Substitutions in a nanobody against DNA polymerase III subunit delta

The surface this nanobody covers is a patch of helix ends and adjoining loops, where arginines sit among leucines and prolines. It belongs to DNA polymerase III subunit delta from Alphaproteobacteria, and the sequence used may be just one domain of that protein. All structures and binding outcomes here are computed, not measured.

Target sequence: MSELFSLVAELRRPRLLIRAARAGLQEYNRNRDLKRLTRLADAPSPDRALRLLIEEEARIEATRKAGEAGYSLSRHIELLIAMMGELRLLPRPNGA

Starting nanobody (VHH): EVQLVESGGGLVQAGGSLRLSCVASGITIKNRATAWYRQPPGNERDWVATIDGPNPYYADSVKGRFTVSRDNAKNTLYLQMNSLEPEDTATYYCWDSHDNIWGQGTLVTVSS

Folding the sequences together gives this model.
């Protein structure tokens, strides 16, 4: 299994966040959305994009767990949507 | 049985063009992300282009030179490759995201 699939599979997030992200997945457009989410000029490869999104999602998750006033639910959902969207564009390891 | 079969590869001089085809059977590709990857000699597979519904996406190295498209009536994915460079030499593979299925590959050799 590639490291990226393992990293995402190990995530534990509230069910409501995951459900909201799944609901938004069908409207995900990487050309429109990734620039804002990754702060890159152009959309990177799905592998590169997913690595950046995992890092940023981890940072926002830490703010959620800490109860920080700056935590953004909508941004967290957007990051999860993009992670699901990019993951589905990556070839899965054999035997999955 | 789900199959993807690539064709259209060959030897071409730098600056030339080729059109690759990937014919799908056992699935209907119009509603799923389908992609081209390539494997240069001695290297790992690299992403080239994806078409996801109506939306094409490209690696930076091929933007403006390659066009991915789909003919739903023929259940076929295409890659139009223009302005080919020796660095484009690779085996090109078709991939279906939904079933995680690869084709057998078609070799493209770009000579200087």
């Amino acid at each position: 299994m590639s490291e990226l699939f393992s990293l995402v599979a190990e995530l534990r997030r509230p069910r409501l966040l995951i459900r909201a992200a799944r609901a938004g997945l069908q409207e995900y457009n990487r050309n429109r959305d990734l620039k804002r989410l990754t702060r890159l000029a152009d959309a990177p490869s799905p592998d590169r994009a997913l690595r950046l999104l995992i890092e940023e999602e981890a940072r926002i998750e830490a703010t959620r767990k800490a109860g920080e006033a700056g935590y953004s639910l909508s941004r967290h959902i957007e990051l999860l949507i993009a992670m699901m969207g990019e993951l589905r564009l990556l070839p899965r390891p054999n035997g999955a | 049985e789900v199959q993807l079969v690539e064709s259209g590869g060959g030897l071409v001089q730098a600056g030339g063009s080729l059109r690759l085809s990937c014919v799908a059977s056992g699935i209907t590709i119009k509603n799923r992300a389908t992609a081209w990857y390539r494997q240069p000699p001695g290297n790992e597979r690299d992403w080239v282009a994806t078409i996801d519904g109506p939306n094409p996406y490209y690696a930076d190295s091929v933007k403006g030179r390659f066009t991915v498209s789909r003919d739903n009536a023929k259940n076929t994915l295409y890659l139009q490759m223009n302005s080919l460079e020796p660095e484009d030499t690779a085996t090109y593979y078709c991939w279906d995201s939904h079933d995680n299925i690869w084709g057998q590959g078609t070799l493209v050799t770009v000579s200087s």

Numbering runs sequentially along each chain rather than following an antibody scheme, and residues are the binder's unless marked as the target's. In the starting model, CDR2 meets target Arg30, Asn31 and Arg88, while CDR3 lies along target Leu89 to Arg92. Framework residues add contacts to that stretch and to target Ser45 and Pro46. A script chooses the substitutions, and each variant is built on the running best, initially the starting design.

1. The p.Tyr57Ala + p.Asn100Ser variant is predicted to bind far less tightly than the running best and is dropped. Tyr57 in CDR2 rests against target Arg30 and Asn31, while Asn100 in CDR3 lies against target Arg92 and hydrogen bonds to its backbone. Shortening both could weaken separate parts of the interface, but the variant cannot be placed reliably, and neither substitution can be blamed alone.

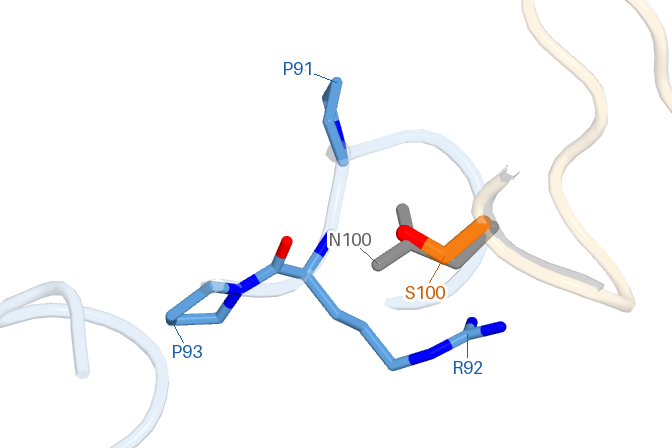
Close-up of p.Asn100Ser laid onto the earlier pose, with the old side chain gray, the new one orange, and target Pro91, Arg92 and Pro93 blue. Throughout, dashed lines are the polar contacts of just the one model drawn; some don't hold up in repeat predictions, and the text doesn't count them.

2. The predicted effect of p.Pro56Gln + p.Trp95Tyr is weaker binding, so neither is kept. Pro56 in CDR2 only grazes target Asn31, whereas Trp95 in CDR3 covers target Leu89, Leu90 and Pro91. A smaller ring may cover that nonpolar stretch less well, and losing proline may loosen CDR2. With no dependable pose for the variant, both remain guesses.

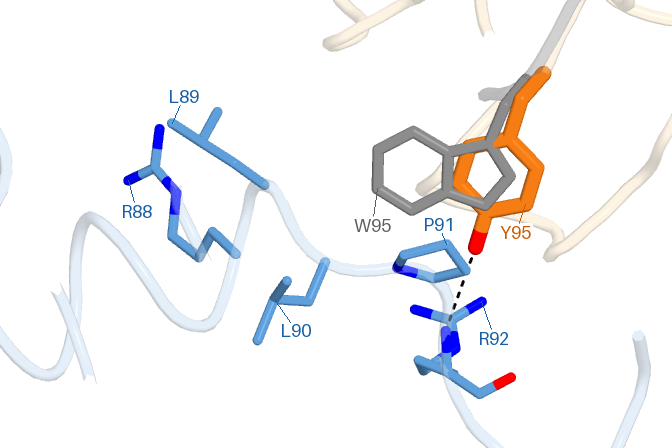
Close-up of p.Trp95Tyr with target Arg88 through Arg92.

3. With p.Asp52Ser + p.Asn100Tyr, predicted affinity falls sharply, and the starting design stays. Asp52 in CDR2 forms a salt bridge with target Arg88, which neutral serine cannot reproduce. Tyrosine may also be too bulky where Asn100 meets the backbone of target Arg92. The model settles on no convincing arrangement, and either change could be responsible.

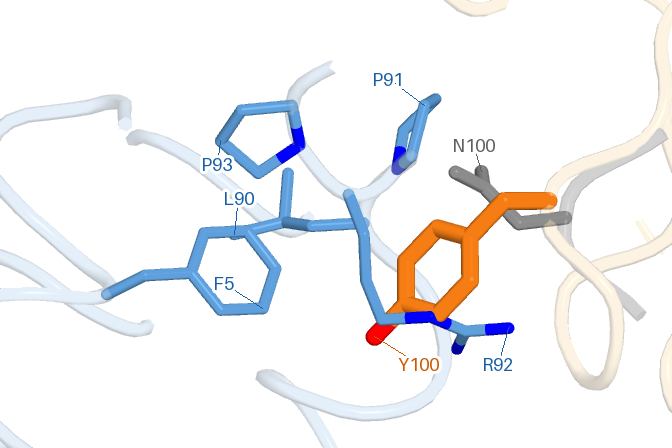
Close-up of p.Asn100Tyr laid onto the earlier pose, with target Phe5 and Leu90 through Pro93.

4. The p.Asn55Asp substitution is expected to make little difference to binding and is not carried forward. Asn55 in CDR2 brushes target Asn29, while Asp55 sits against target Asn31 and hydrogen bonds to it. A new hydrogen bond need not be a net gain, since polar groups give up water to form it, and that may be the case here.

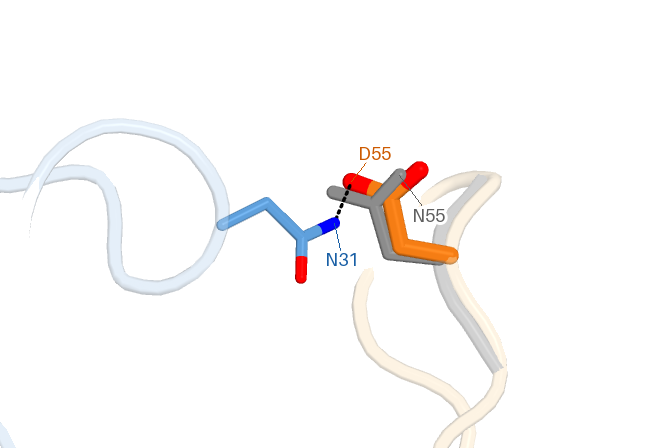
Close-up of p.Asn55Asp with target Asn31, the old binder laid onto the new pose.

5. The p.Pro54Gly + p.His98Glu variant is predicted to bind about as tightly as the running best, which stays unchanged. Position 54 in CDR2 has no consistent target contact with either residue. Position 98 in CDR3 hydrogen bonds to target Arg92 through its own backbone, and that bond survives the change of side chain.

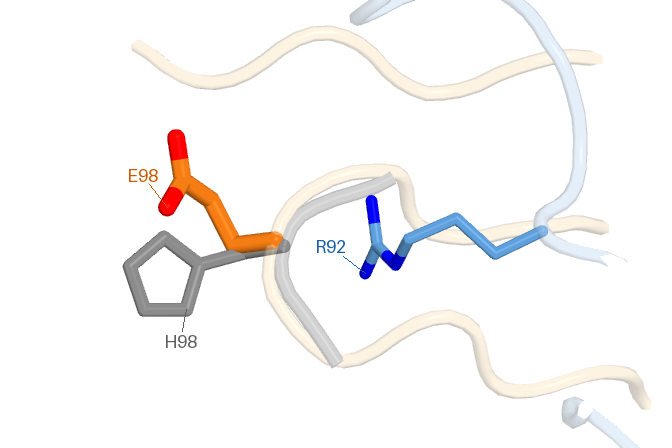
Close-up of p.His98Glu with target Arg92.

6. The computed effect of p.Pro54Gly alone is that binding gets neither stronger nor weaker, and it is set aside. Glycine, like proline, makes no lasting contact here. Elsewhere, the salt bridge from Asp52 to target Arg88 disappears without an evident penalty, a reason for caution about calling that bridge essential.

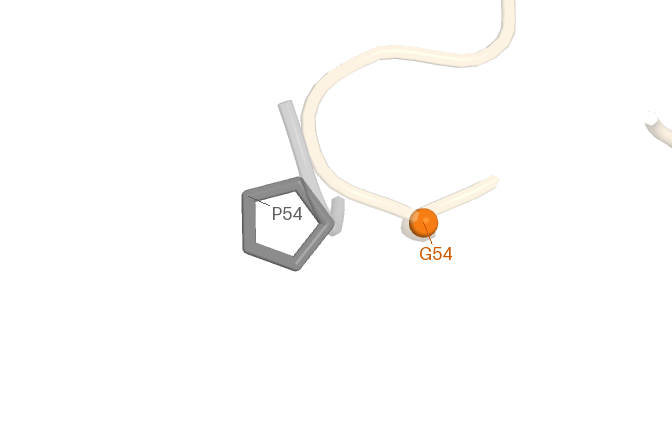
Close-up of p.Pro54Gly, with no target residue near enough to draw.

7. With p.His98Glu + p.Asp99Ser, predicted affinity rises, and this variant becomes the running best. Glu98 keeps the backbone hydrogen bond to target Arg92, and Ser99 skims that arginine just as Asp99 does, so the contacts do not explain the gain. The pair moves a negative charge one place along CDR3. Variant 5 hints that Glu98 is not enough, but Ser99 has not been isolated.

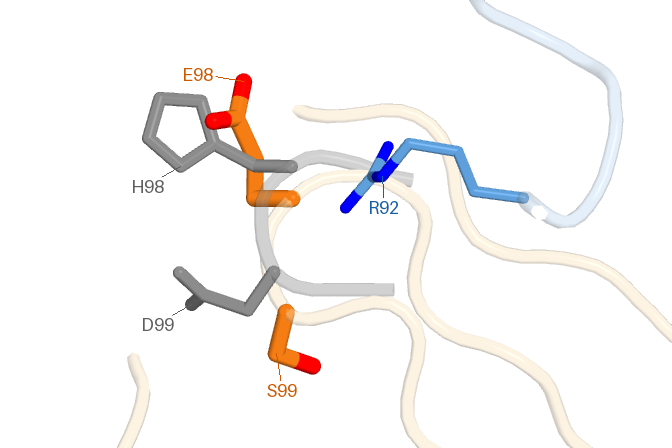
Close-up of p.His98Glu + p.Asp99Ser with target Arg92.

8. The p.Tyr57Gln substitution is predicted to impair binding and is discarded. The tyrosine ring lies against target Arg30 and Asn31, and glutamine trades that packing for a hydrogen bond to target Arg30. The bond apparently does not cover the loss, perhaps because a long, flexible side chain is costly to hold in place.

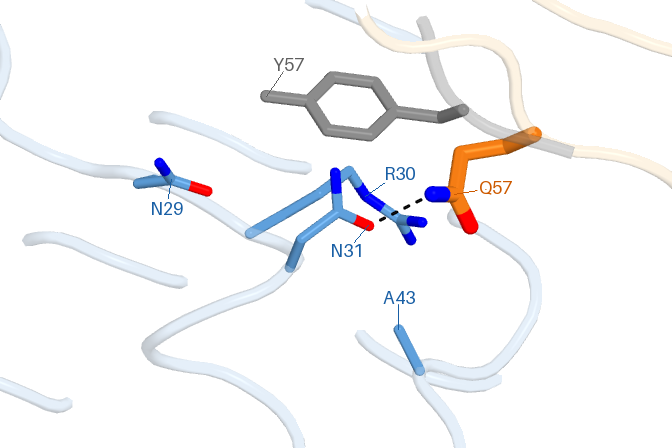
Close-up of p.Tyr57Gln with target Asn29, Arg30, Asn31 and Ala43.

9. The p.Asn100Glu variant is predicted to bind far less tightly than the running best and is rejected. An acid beside target Arg92 sounds attractive, but Asn100 bonds to that residue's backbone. Glutamate is longer and lacks the amide's hydrogen bond donor, so it plausibly cannot reproduce the fit. No reliable pose emerges, though this time the loss traces to position 100 alone.

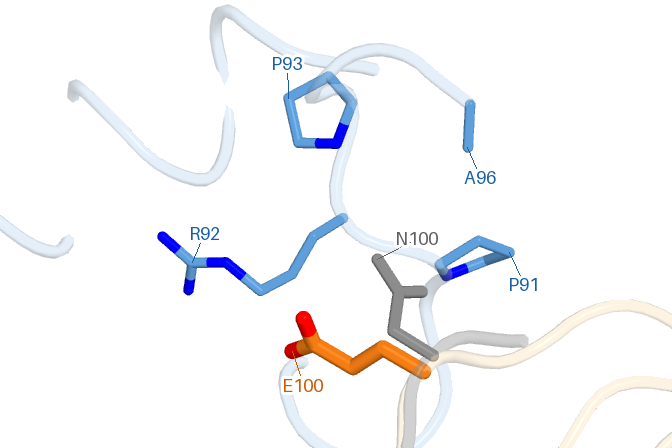
Close-up of p.Asn100Glu with target Pro91, Arg92, Pro93 and Ala96.

10. The predicted effect of p.Lys30Ser + p.Tyr57Ser is much stronger binding, and both enter the running best. Ser57 replaces the ring's packing with a hydrogen bond to target Arg30, possibly at less cost than the longer glutamine. Position 30 in CDR1 has no stable contact before or after, although removing a lysine could ease repulsion from an arginine-rich surface. The gain belongs to the pair.

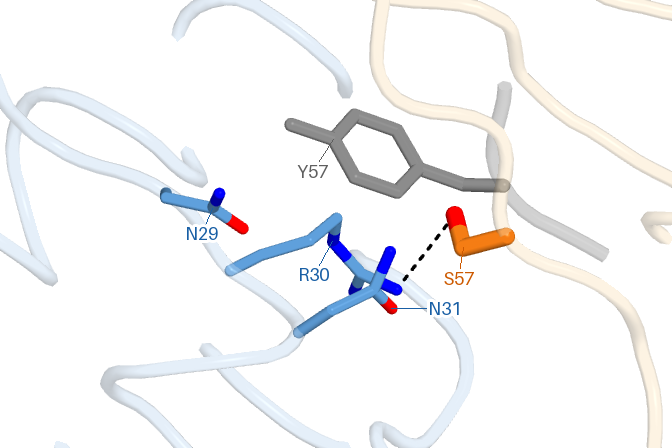
Close-up of p.Tyr57Ser with target Asn29, Arg30 and Asn31.

11. With p.Ser97Ala + p.Ser99Trp, predicted affinity stays about where it was, and neither is adopted. In CDR3, the backbone hydrogen bond from Ser97 to target Arg92 gives way to faint contact between Ala97 and target Arg88 and Arg92. Glu98 loses its backbone bond too, while Trp99, for all its size, only skims target Arg92. Those bonds may be dispensable, unless the substitutions offset each other.

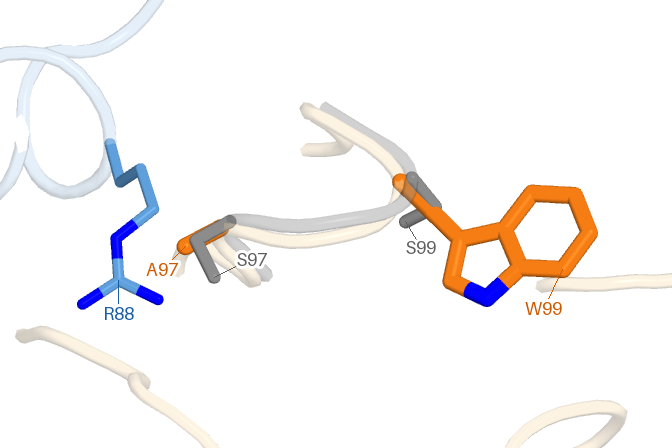
Close-up of p.Ser97Ala + p.Ser99Trp with target Arg88.

12. The p.Thr34Asn substitution is predicted to improve binding, and it joins the running best. Neither threonine nor asparagine at this CDR1 position contacts the target consistently, but Asp52 now also rests against target Leu89. This suggests an indirect effect, in which Asn34 adjusts how nearby binder residues sit on the target.

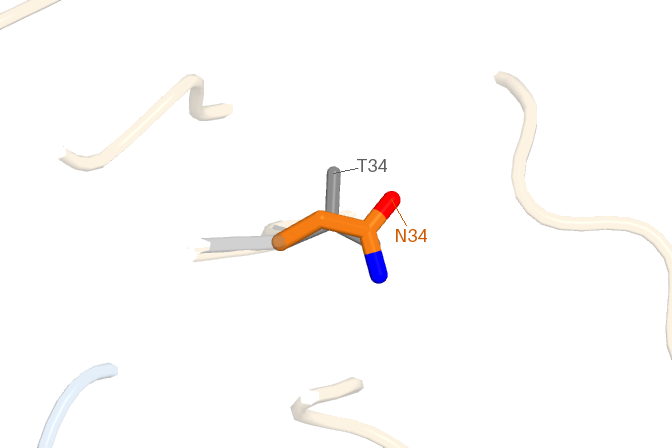
Close-up of p.Thr34Asn, with no target residue near enough to draw.

13. The p.Ser57Ala variant is predicted to bind far less tightly than the running best, so serine stays. Ser57 both hydrogen bonds to and leans on target Arg30, whereas alanine scarcely reaches target Arg30 and Asn31. Framework Trp47 also loses its contact with target Pro44. Since only a hydroxyl is removed, that group seems to help seat the binder.

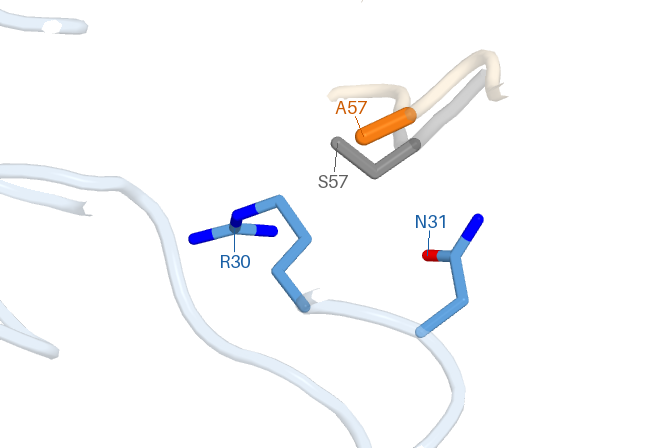
Close-up of p.Ser57Ala with target Arg30 and Asn31.

14. The expected effect of p.Tyr58Phe + p.Asn100Leu is much weaker binding, and both are dropped. Tyr58 in CDR2 has only glancing contact with target Ala43. Leucine is close to asparagine in size, but its side chain cannot hydrogen bond to the backbone of target Arg92. Variant 9 makes position 100 the stronger suspect, though a double change without a trustworthy pose cannot settle it.

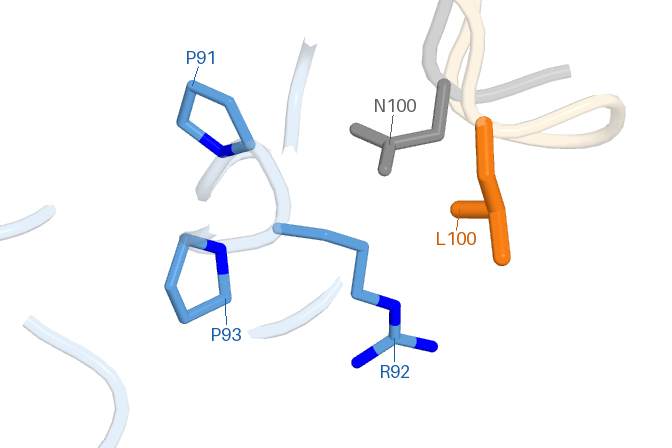
Close-up of p.Asn100Leu with target Pro91, Arg92 and Pro93.

15. With p.Tyr58Ile, predicted affinity is essentially unchanged, and the running best keeps tyrosine. Isoleucine grazes target Ala43 just as tyrosine does. Neither the ring nor its hydroxyl seems necessary, which adds to the suspicion that Leu100 causes the loss in variant 14.

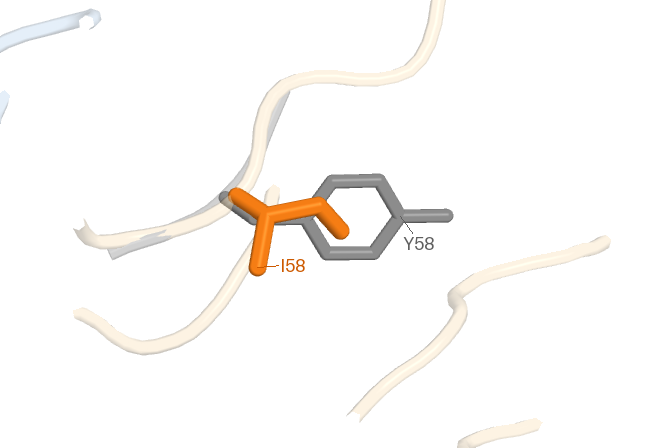
Close-up of p.Tyr58Ile, with no target residue near enough to draw.

16. The p.Asp52Glu + p.Ser97Leu pair is expected to impair binding severely and is not kept. Glu52 retains the salt bridge with target Arg88 and the contact with target Leu89. Leu97 presses on those same residues but lacks the backbone bond from Ser97 to target Arg92. Variant 11 tolerates losing that bond, so crowding by larger side chains is a more plausible explanation, though neither substitution is isolated.

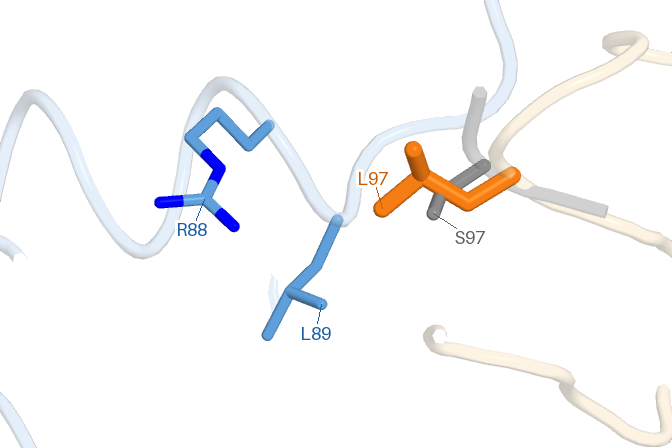
Close-up of p.Ser97Leu with target Arg88 and Leu89.

The overall best is variant 12, carrying p.Lys30Ser + p.Thr34Asn + p.Tyr57Ser + p.His98Glu + p.Asp99Ser. It is predicted to bind far better than the starting design, and its interface is modelled with confidence.

Final sequence: EVQLVESGGGLVQAGGSLRLSCVASGITISNRANAWYRQPPGNERDWVATIDGPNPSYADSVKGRFTVSRDNAKNTLYLQMNSLEPEDTATYYCWDSESNIWGQGTLVTVSS

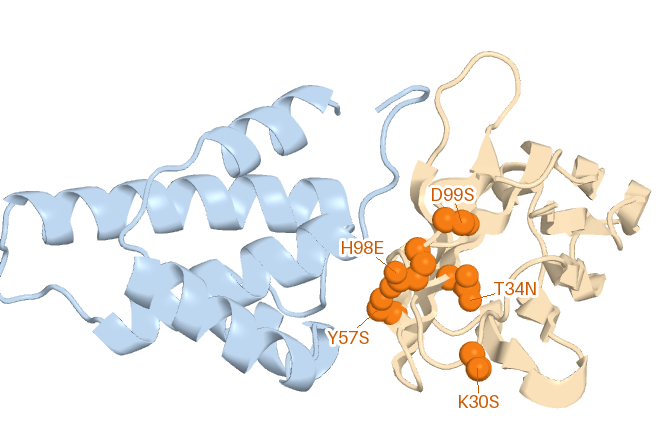
The whole final complex, with the target pale blue, the binder pale orange, and side chains that differ from the start as orange spheres.

For this target, the predictions favor compact polar side chains at two positions: serine at 57, hydrogen bonding to target Arg30, and asparagine at 100, bonding to the backbone of target Arg92. Aromatic residues supply the nonpolar packing, with Trp95 across target Leu89 to Pro91, Tyr37 and Trp102 against target Pro91, and Trp47 along target Pro44 to Pro46. Asp52 pairs with target Arg88, and the backbone of Pro56 bonds to target Asn31. Lys63 pairs with target Asp42, which also has the like-charged Asp60 nearby. None of these supporting positions is probed by a single substitution.

The predictions also favor Asn34, despite its lack of steady contact, while Ser30, Glu98 and Ser99 are supported only as members of pairs. Positions 54, 55 and 58 tolerate the changes tried. The things to avoid are replacing Asn100, even with an acid that might seem to suit target Arg92, and putting alanine or glutamine at 57. Paired changes also argue against enlarging 52 and 97 together, or replacing Trp95 along with Pro56.